# Swapping side chains on a minibinder for a cyanophycin synthase-like domain

The target is a cyanophycin synthase-like N-terminal domain-containing protein from Oxalobacteraceae.

Target sequence: MRIIDQRYLSSDNRYSTQPCLLSILEVDDAPATPAALASLDQRLLALLPGVRSHSGLVGMRGDDVPQIVRVVQQVALELRRLALNEVTVGFVGVVPRMQGRYRLVLPYAAKNAAAPALRIATQMVSALRAGRAFNLPAAVARLRALADRRLTARPAVAAAA

Starting minibinder: MRIVVEIRRSPSDPKTYLAKVYDPDDPPDGLKSYFSASSPEELREKLSMAISMYLNYERRSRR

Predicted starting complex, target first:
Amino acid sequence: MRIIDQRYLSSDNRYSTQPCLLSILEVDDAPATPAALASLDQRLLALLPGVRSHSGLVGMRGDDVPQIVRVVQQVALELRRLALNEVTVGFVGVVPRMQGRYRLVLPYAAKNAAAPALRIATQMVSALRAGRAFNLPAAVARLRALADRRLTARPAVAAAA
Amino acid sequence: MRIVVEIRRSPSDPKTYLAKVYDPDDPPDGLKSYFSASSPEELREKLSMAISMYLNYERRSRR
Repeated sequence: MRIIDQRYLSSDNRYSTQPCLLSILEVDDAPATPAALASLDQRLLALLPGVRSHSGLVGMRGDDVPQIVRVVQQVALELRRLALNEVTVGFVGVVPRMQGRYRLVLPYAAKNAAAPALRIATQMVSALRAGRAFNLPAAVARLRALADRRLTARPAVAAAA
Repeated sequence: MRIVVEIRRSPSDPKTYLAKVYDPDDPPDGLKSYFSASSPEELREKLSMAISMYLNYERRSRR
């Protein structure tokens, strides 16, 4: 899966009084089996302290958004919670008449971390689906650094030259 | 507009709430909110956020 388009929406937009990141995800992989989703759940629970279960396993009726897209959304929001203390929810839906494409609308407070958090979430989910490790502390530290650029952008005192 | 809130406990983790917030009269391409919560307080907070997004979205999309 991959992010094929992103757009920042200013405050008081169509979806929220808060600024939002609108993203289009493309999913061209075969649907995950129940066993593969259970394996992903176990790896996510072991790694992410705030993700106890994945919305993809809720078993809710009439769901037209694949479980993997919902999991990516939740991971992105949990990464922002860990890095920045942001607690929020968002919207997800299909892109009309475009098979395999999904809209994610995620409110944000820290603009510089919003798009990177979603990109890192797709990378994390892809790695865990492939049975690979993922360096969560490094990802969280990077998001903190991106969000703090304006607050931590002091001239470094040159050590040598 | 109708807002339906579906909440259940996770089968794999009974301390986790799983939630879906949506309008059942929306077409299949309608926007939905999915989230999890590990406490009743977190669940309440996220439900409030989801409902607020829907009220704002409905107000701006009104015909």

All structures and binding effects described here were predicted by computation, not measured.

## Trial 1: S33T/M49E

The S33T/M49E pair was predicted to destabilize the complex greatly. On the binder's third strand, Ser33 had hydrogen-bonded to the backbone of target Gly90, whereas threonine rested against Val89. On the binder's helix, Met49 had covered target Val87 and Thr88, but glutamate reached only Val89. A carboxylate beside valines may be costly, though neither swap was tested alone.

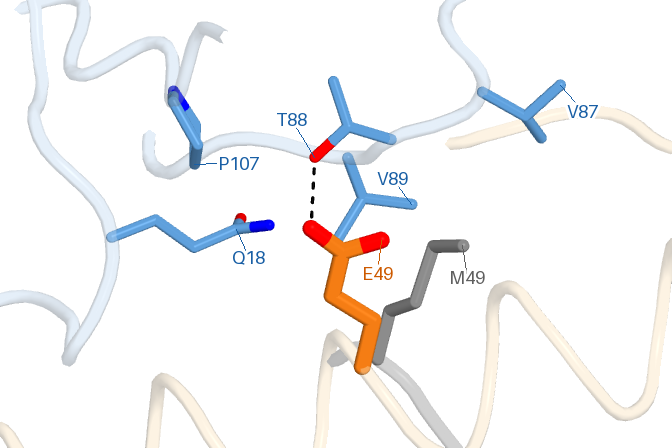
M49E near target Val87, Thr88 and Val89, with the old side chain gray, the new one orange and target residues blue. The close-ups each come from a single predicted structure, whose polar contacts are dashed; the text follows the consensus of the predictions, so the two can differ.

## Trial 2: K32M/K46A

A large predicted destabilization followed K32M/K46A. Methionine at strand position 32 kept the backbone hydrogen bond with target Val92 but gave up lysine's salt bridge to Asp64. On the helix, Ala46 hardly reached target Val89, which Lys46 had lain against. Either loss could have contributed.

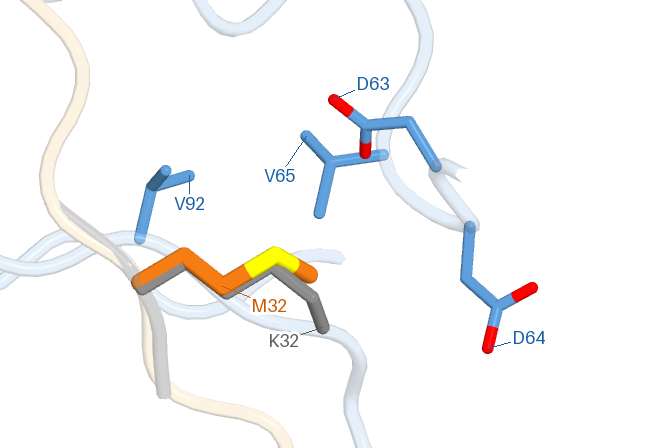
K32M with target Asp63, Asp64 and Val92.

## Trial 3: S33I

S33I was predicted to stabilize the complex and became the running best. Isoleucine traded serine's hydrogen bond to the target's Gly90 backbone for packing across Val89, Gly90 and Phe91. Its branched hydrocarbon suits a strand and probably covered this nonpolar patch better than a small hydroxyl could.

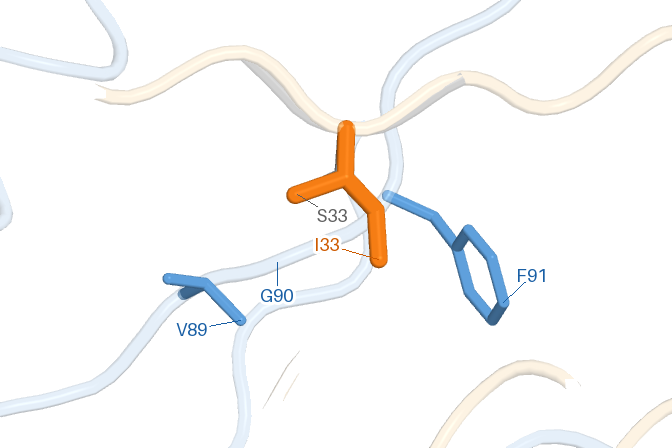
S33I beside target Val89, Gly90 and Phe91.

## Trial 4: L31I

L31I was predicted to destabilize the complex and was dropped. In the loop before the third strand, Leu31 had touched target Tyr15, Phe91 and Arg103. Isoleucine kept both aromatic partners but met Val92 instead of Arg103. Since the two side chains are isomers, the cost probably came from shape.

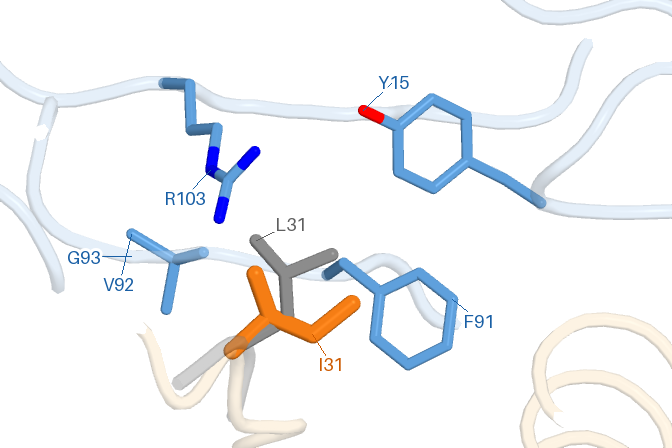
L31I among target Tyr15, Phe91, Val92 and Arg103.

## Trial 5: S12K

With S12K, predicted stability was essentially unchanged, and the running best stood. Ser12, in a binder loop, had only grazed target Ser55, and lysine only grazed Asp41. The new positive charge formed no salt bridge.

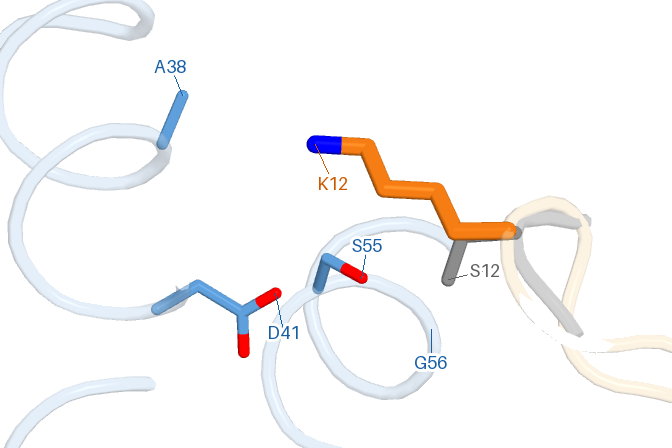
S12K near target Asp41 and Ser55.

## Trial 6: M49K/R60W

Together, M49K/R60W were predicted to stabilize the complex, and both joined the running best. Lys49 kept methionine's contact with target Val87 but not Thr88. Near the helix's end, Trp60 lost arginine's salt bridge to target Asp12, while still lying along Asp12, Asn13 and Arg14 and hydrogen-bonding to the Asn13 backbone.

The broad indole ring may cover that loop well. However, binder Asp29 also gained a salt bridge to target Arg14 and binder Glu45 reached Val87, so the gain could not be assigned to one swap.

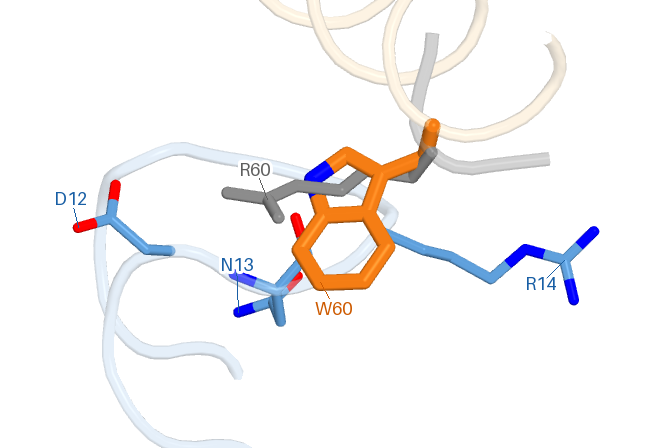
R60W beside target Asp12, Asn13 and Arg14.

## Trial 7: Y54M

Y54M made little difference to predicted stability and was not kept. Methionine packed against target Phe91 from the helix, as tyrosine had, suggesting that this contact did not require an aromatic ring.

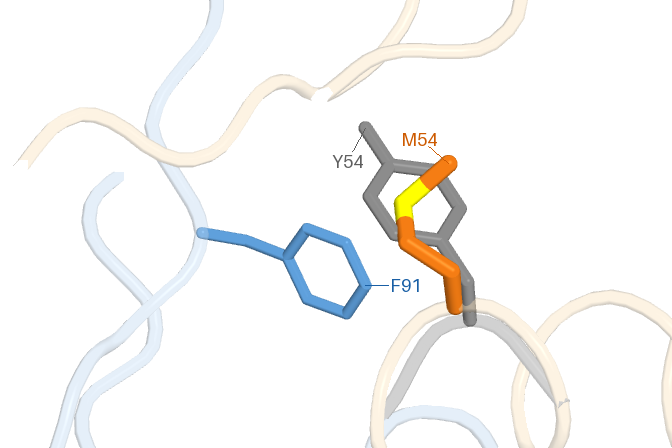
Y54M next to target Phe91.

## Trial 8: D13G

The complex was predicted to be about as stable with D13G, so Asp13 stayed. This binder loop residue had packed against target Arg52 and formed a salt bridge with it, while glycine made no lasting contact. The ion pair apparently added little, perhaps because water competes well for such charges.

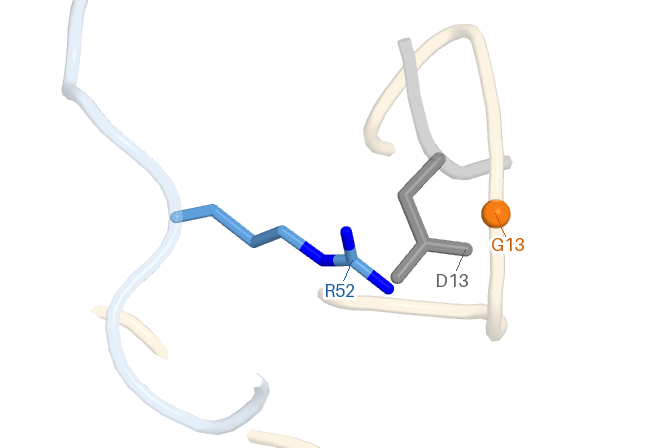
D13G near target Arg52.

## Trial 9: Y34R

Y34R was predicted to destabilize the complex severely. From the third strand, Tyr34 had packed against target Leu57, Asp63, Arg70 and Val92 and hydrogen-bonded to Asp63. Arginine formed a salt bridge with Asp63, but lost Leu57 and Val92 and brought its charge close to Arg70. Lost packing and repulsion probably outweighed the new ion pair.

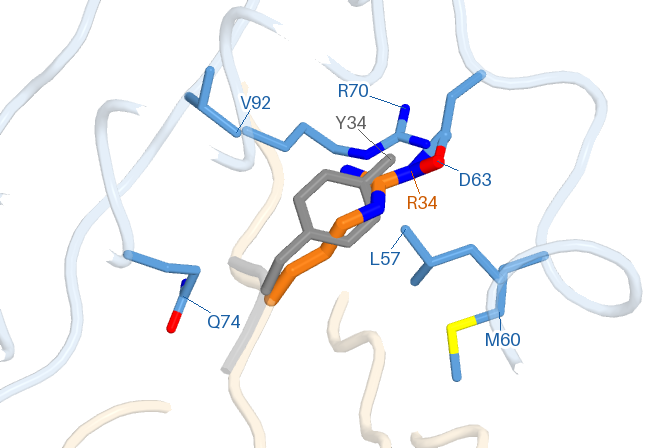
Y34R among target Leu57, Asp63, Arg70 and Val92.

## Trial 10: M53R

Predicted destabilization was large for M53R. Met53 had reached from the helix into a cluster of target Tyr15, Val89, Gly90, Phe91 and Pro107. The variant could not be placed reliably on the target, leaving arginine's contacts unknown. Burying a charge among those largely nonpolar residues was a likely obstacle.

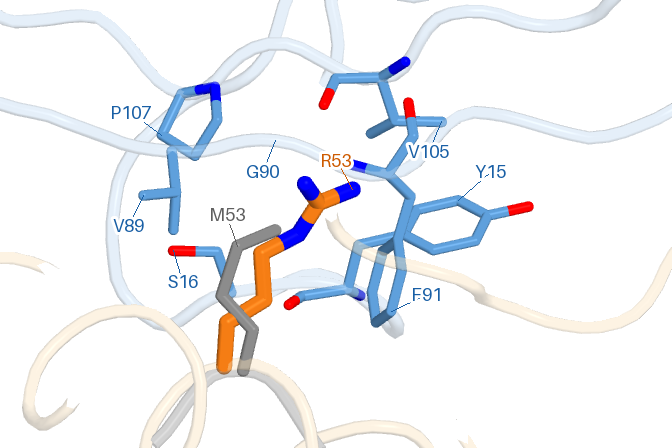
M53R, laid onto the earlier design's pose, with target Tyr15, Val89, Phe91 and Pro107.

## Trial 11: K46E

K46E was predicted to destabilize the complex and was discarded. Lys46 had spanned target Val87 and Val89, but glutamate touched only Val89. The salt bridges from binder Asp13 to target Arg52 and binder Asp29 to target Arg14 also disappeared. Lysine's long hydrocarbon stem may shield the valines better, an idea consistent with the paired alanine swap in trial 2.

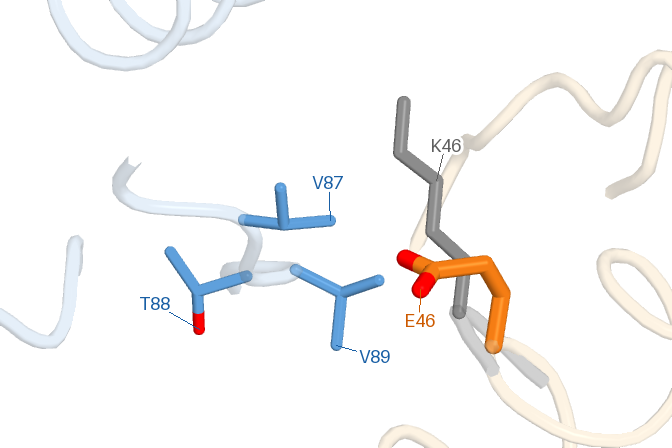
K46E beside target Val87, Thr88 and Val89.

## Trial 12: S36E/W60F

S36E/W60F left predicted stability about level, and neither swap was adopted. On the third strand, Glu36 replaced serine's hydrogen bond to the target's Gly50 backbone with one to the Arg52 backbone, and packed against Val51 and Arg52. Phe60 still covered target Asp12 through Arg14 but lacked tryptophan's hydrogen bond to Asn13. Both swaps may have been harmless, or their effects may have cancelled.

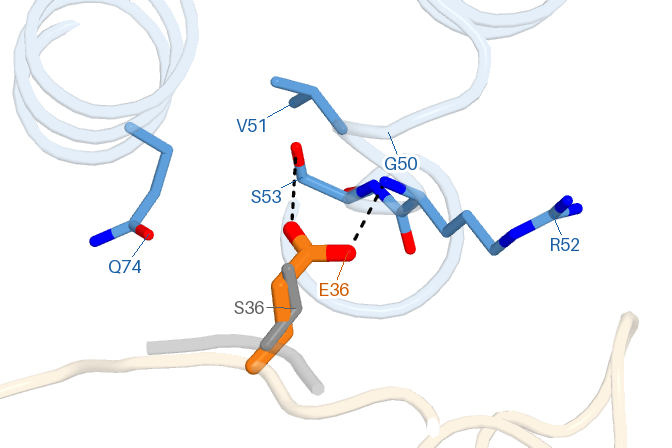
S36E near target Gly50, Val51 and Arg52.

## Trial 13: Y57Q

Y57Q was predicted neither to stabilize nor to destabilize the complex appreciably, and Tyr57 remained. This helix residue had hydrogen-bonded to target Arg14 and packed against Arg14 and Tyr15. Glutamine lay against Tyr15 and Phe91 instead, which may have compensated.

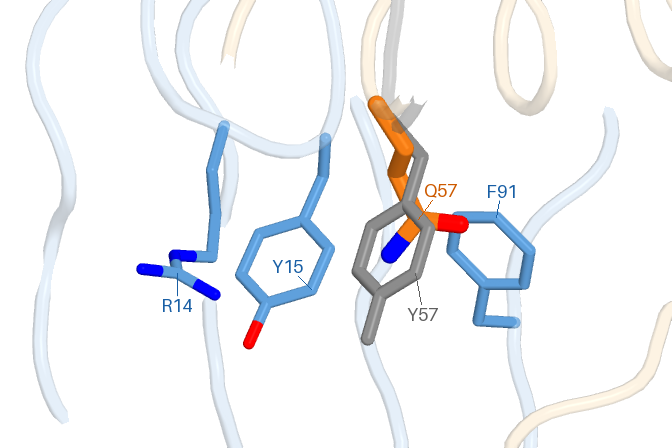
Y57Q with target Arg14, Tyr15 and Phe91.

## Trial 14: A50S

Predicted stability hardly moved with A50S, which was set aside. Both alanine and serine at this helix position merely brushed target Val89, so the added hydroxyl probably had little to gain or disturb.

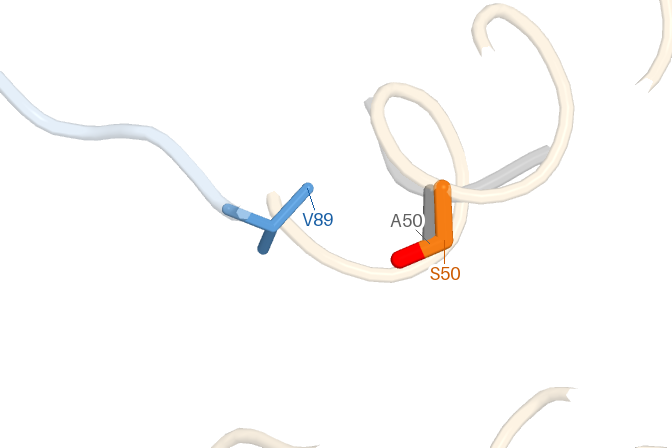
A50S near target Val89.

## Trial 15: K20R/Y54D

The combination K20R/Y54D was predicted to destabilize the complex sharply. On the binder's second strand, Lys20 had lain against target Met60 and hydrogen-bonded to the Arg61 backbone, while the helix's Tyr54 had touched target Phe91. No trustworthy arrangement emerged for the variant. Aspartate seems the likelier cause, since it would put a charge where tyrosine and methionine had both packed, but K20R was never tested separately.

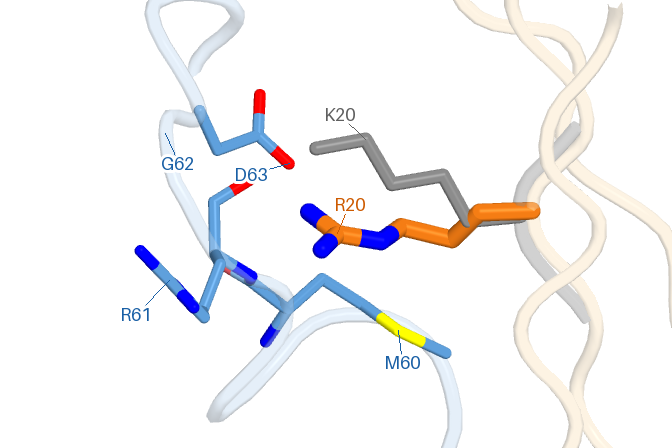
K20R, laid onto the earlier design's pose, with target Met60, Arg61 and Asp63.

## Trial 16: K32S

K32S was predicted to stabilize the complex and entered the running best. Serine preserved the backbone hydrogen bond with target Val92 and lost the salt bridge to Asp64. No new contact accounted for the gain. Methionine had lost the same bridge in trial 2, so that earlier setback more likely arose from methionine itself or from K46A.

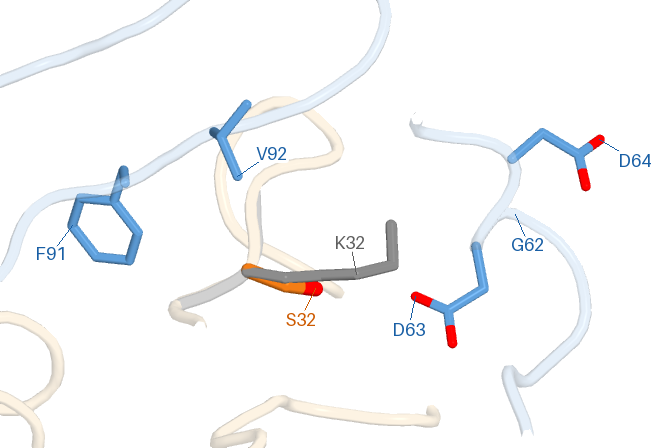
K32S with target Asp64, Phe91 and Val92.

## Trial 17: S38A

S38A had no clear effect on predicted stability and was not retained. Ser38, in a binder loop, had made no persistent contact, and alanine only skimmed target Arg52. The position appeared peripheral.

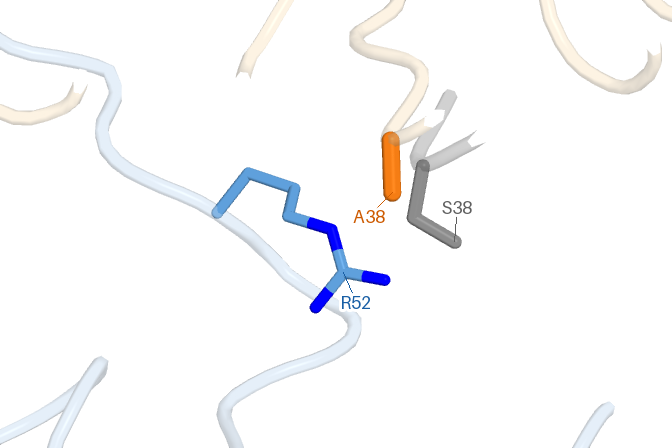
S38A near target Arg52.

## The final design

The best design overall came from trial 16. It carried K32S/S33I/M49K/R60W and was predicted to form a far more stable complex than the starting design, with a confidently modelled interface.

Final sequence: MRIVVEIRRSPSDPKTYLAKVYDPDDPPDGLSIYFSASSPEELREKLSKAISMYLNYERWSRR

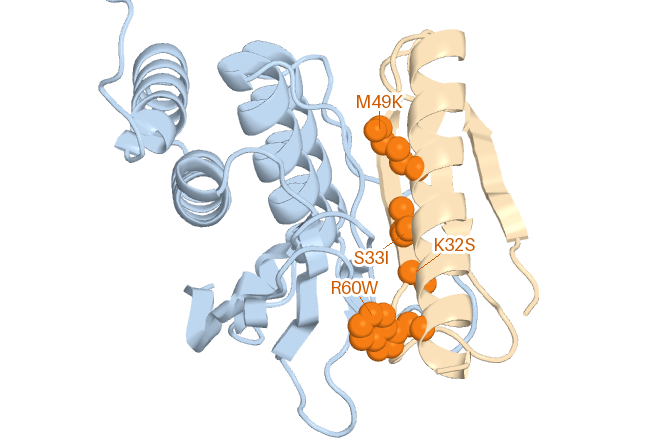
The final complex, with the target pale blue, the binder pale orange and side chains that differ from the start as orange spheres.

## What this target wants from a binder

The predictions favored nonpolar coverage of the target's surface from Val87 to Val92, together with nearby Tyr15. On the binder, that meant isoleucine at 33, methionine at 53 and leucine rather than isoleucine at 31. Position 54 accepted tyrosine or methionine against target Phe91, and position 46 preferred lysine to glutamate over the target's valines.

Along the binder's third strand, the models favored serine over lysine at 32, with the backbone bond to target Val92 intact. They also favored Tyr34, which combined packing on Val92 with a hydrogen bond to Asp63. Tryptophan at binder position 60, lying along target Asp12 to Arg14, was favored together with Lys49, though their separate contributions stayed unknown. Binder positions 12, 13, 38, 50 and 57 tolerated the swaps tried.

The clearest things to avoid were arginine at binder positions 34 and 53, and acidic residues facing the nonpolar patch: glutamate at 46 and, less certainly, glutamate at 49 and aspartate at 54. Salt bridges were a poor guide to predicted stability, since several were lost without net harm and a new one did not rescue Y34R.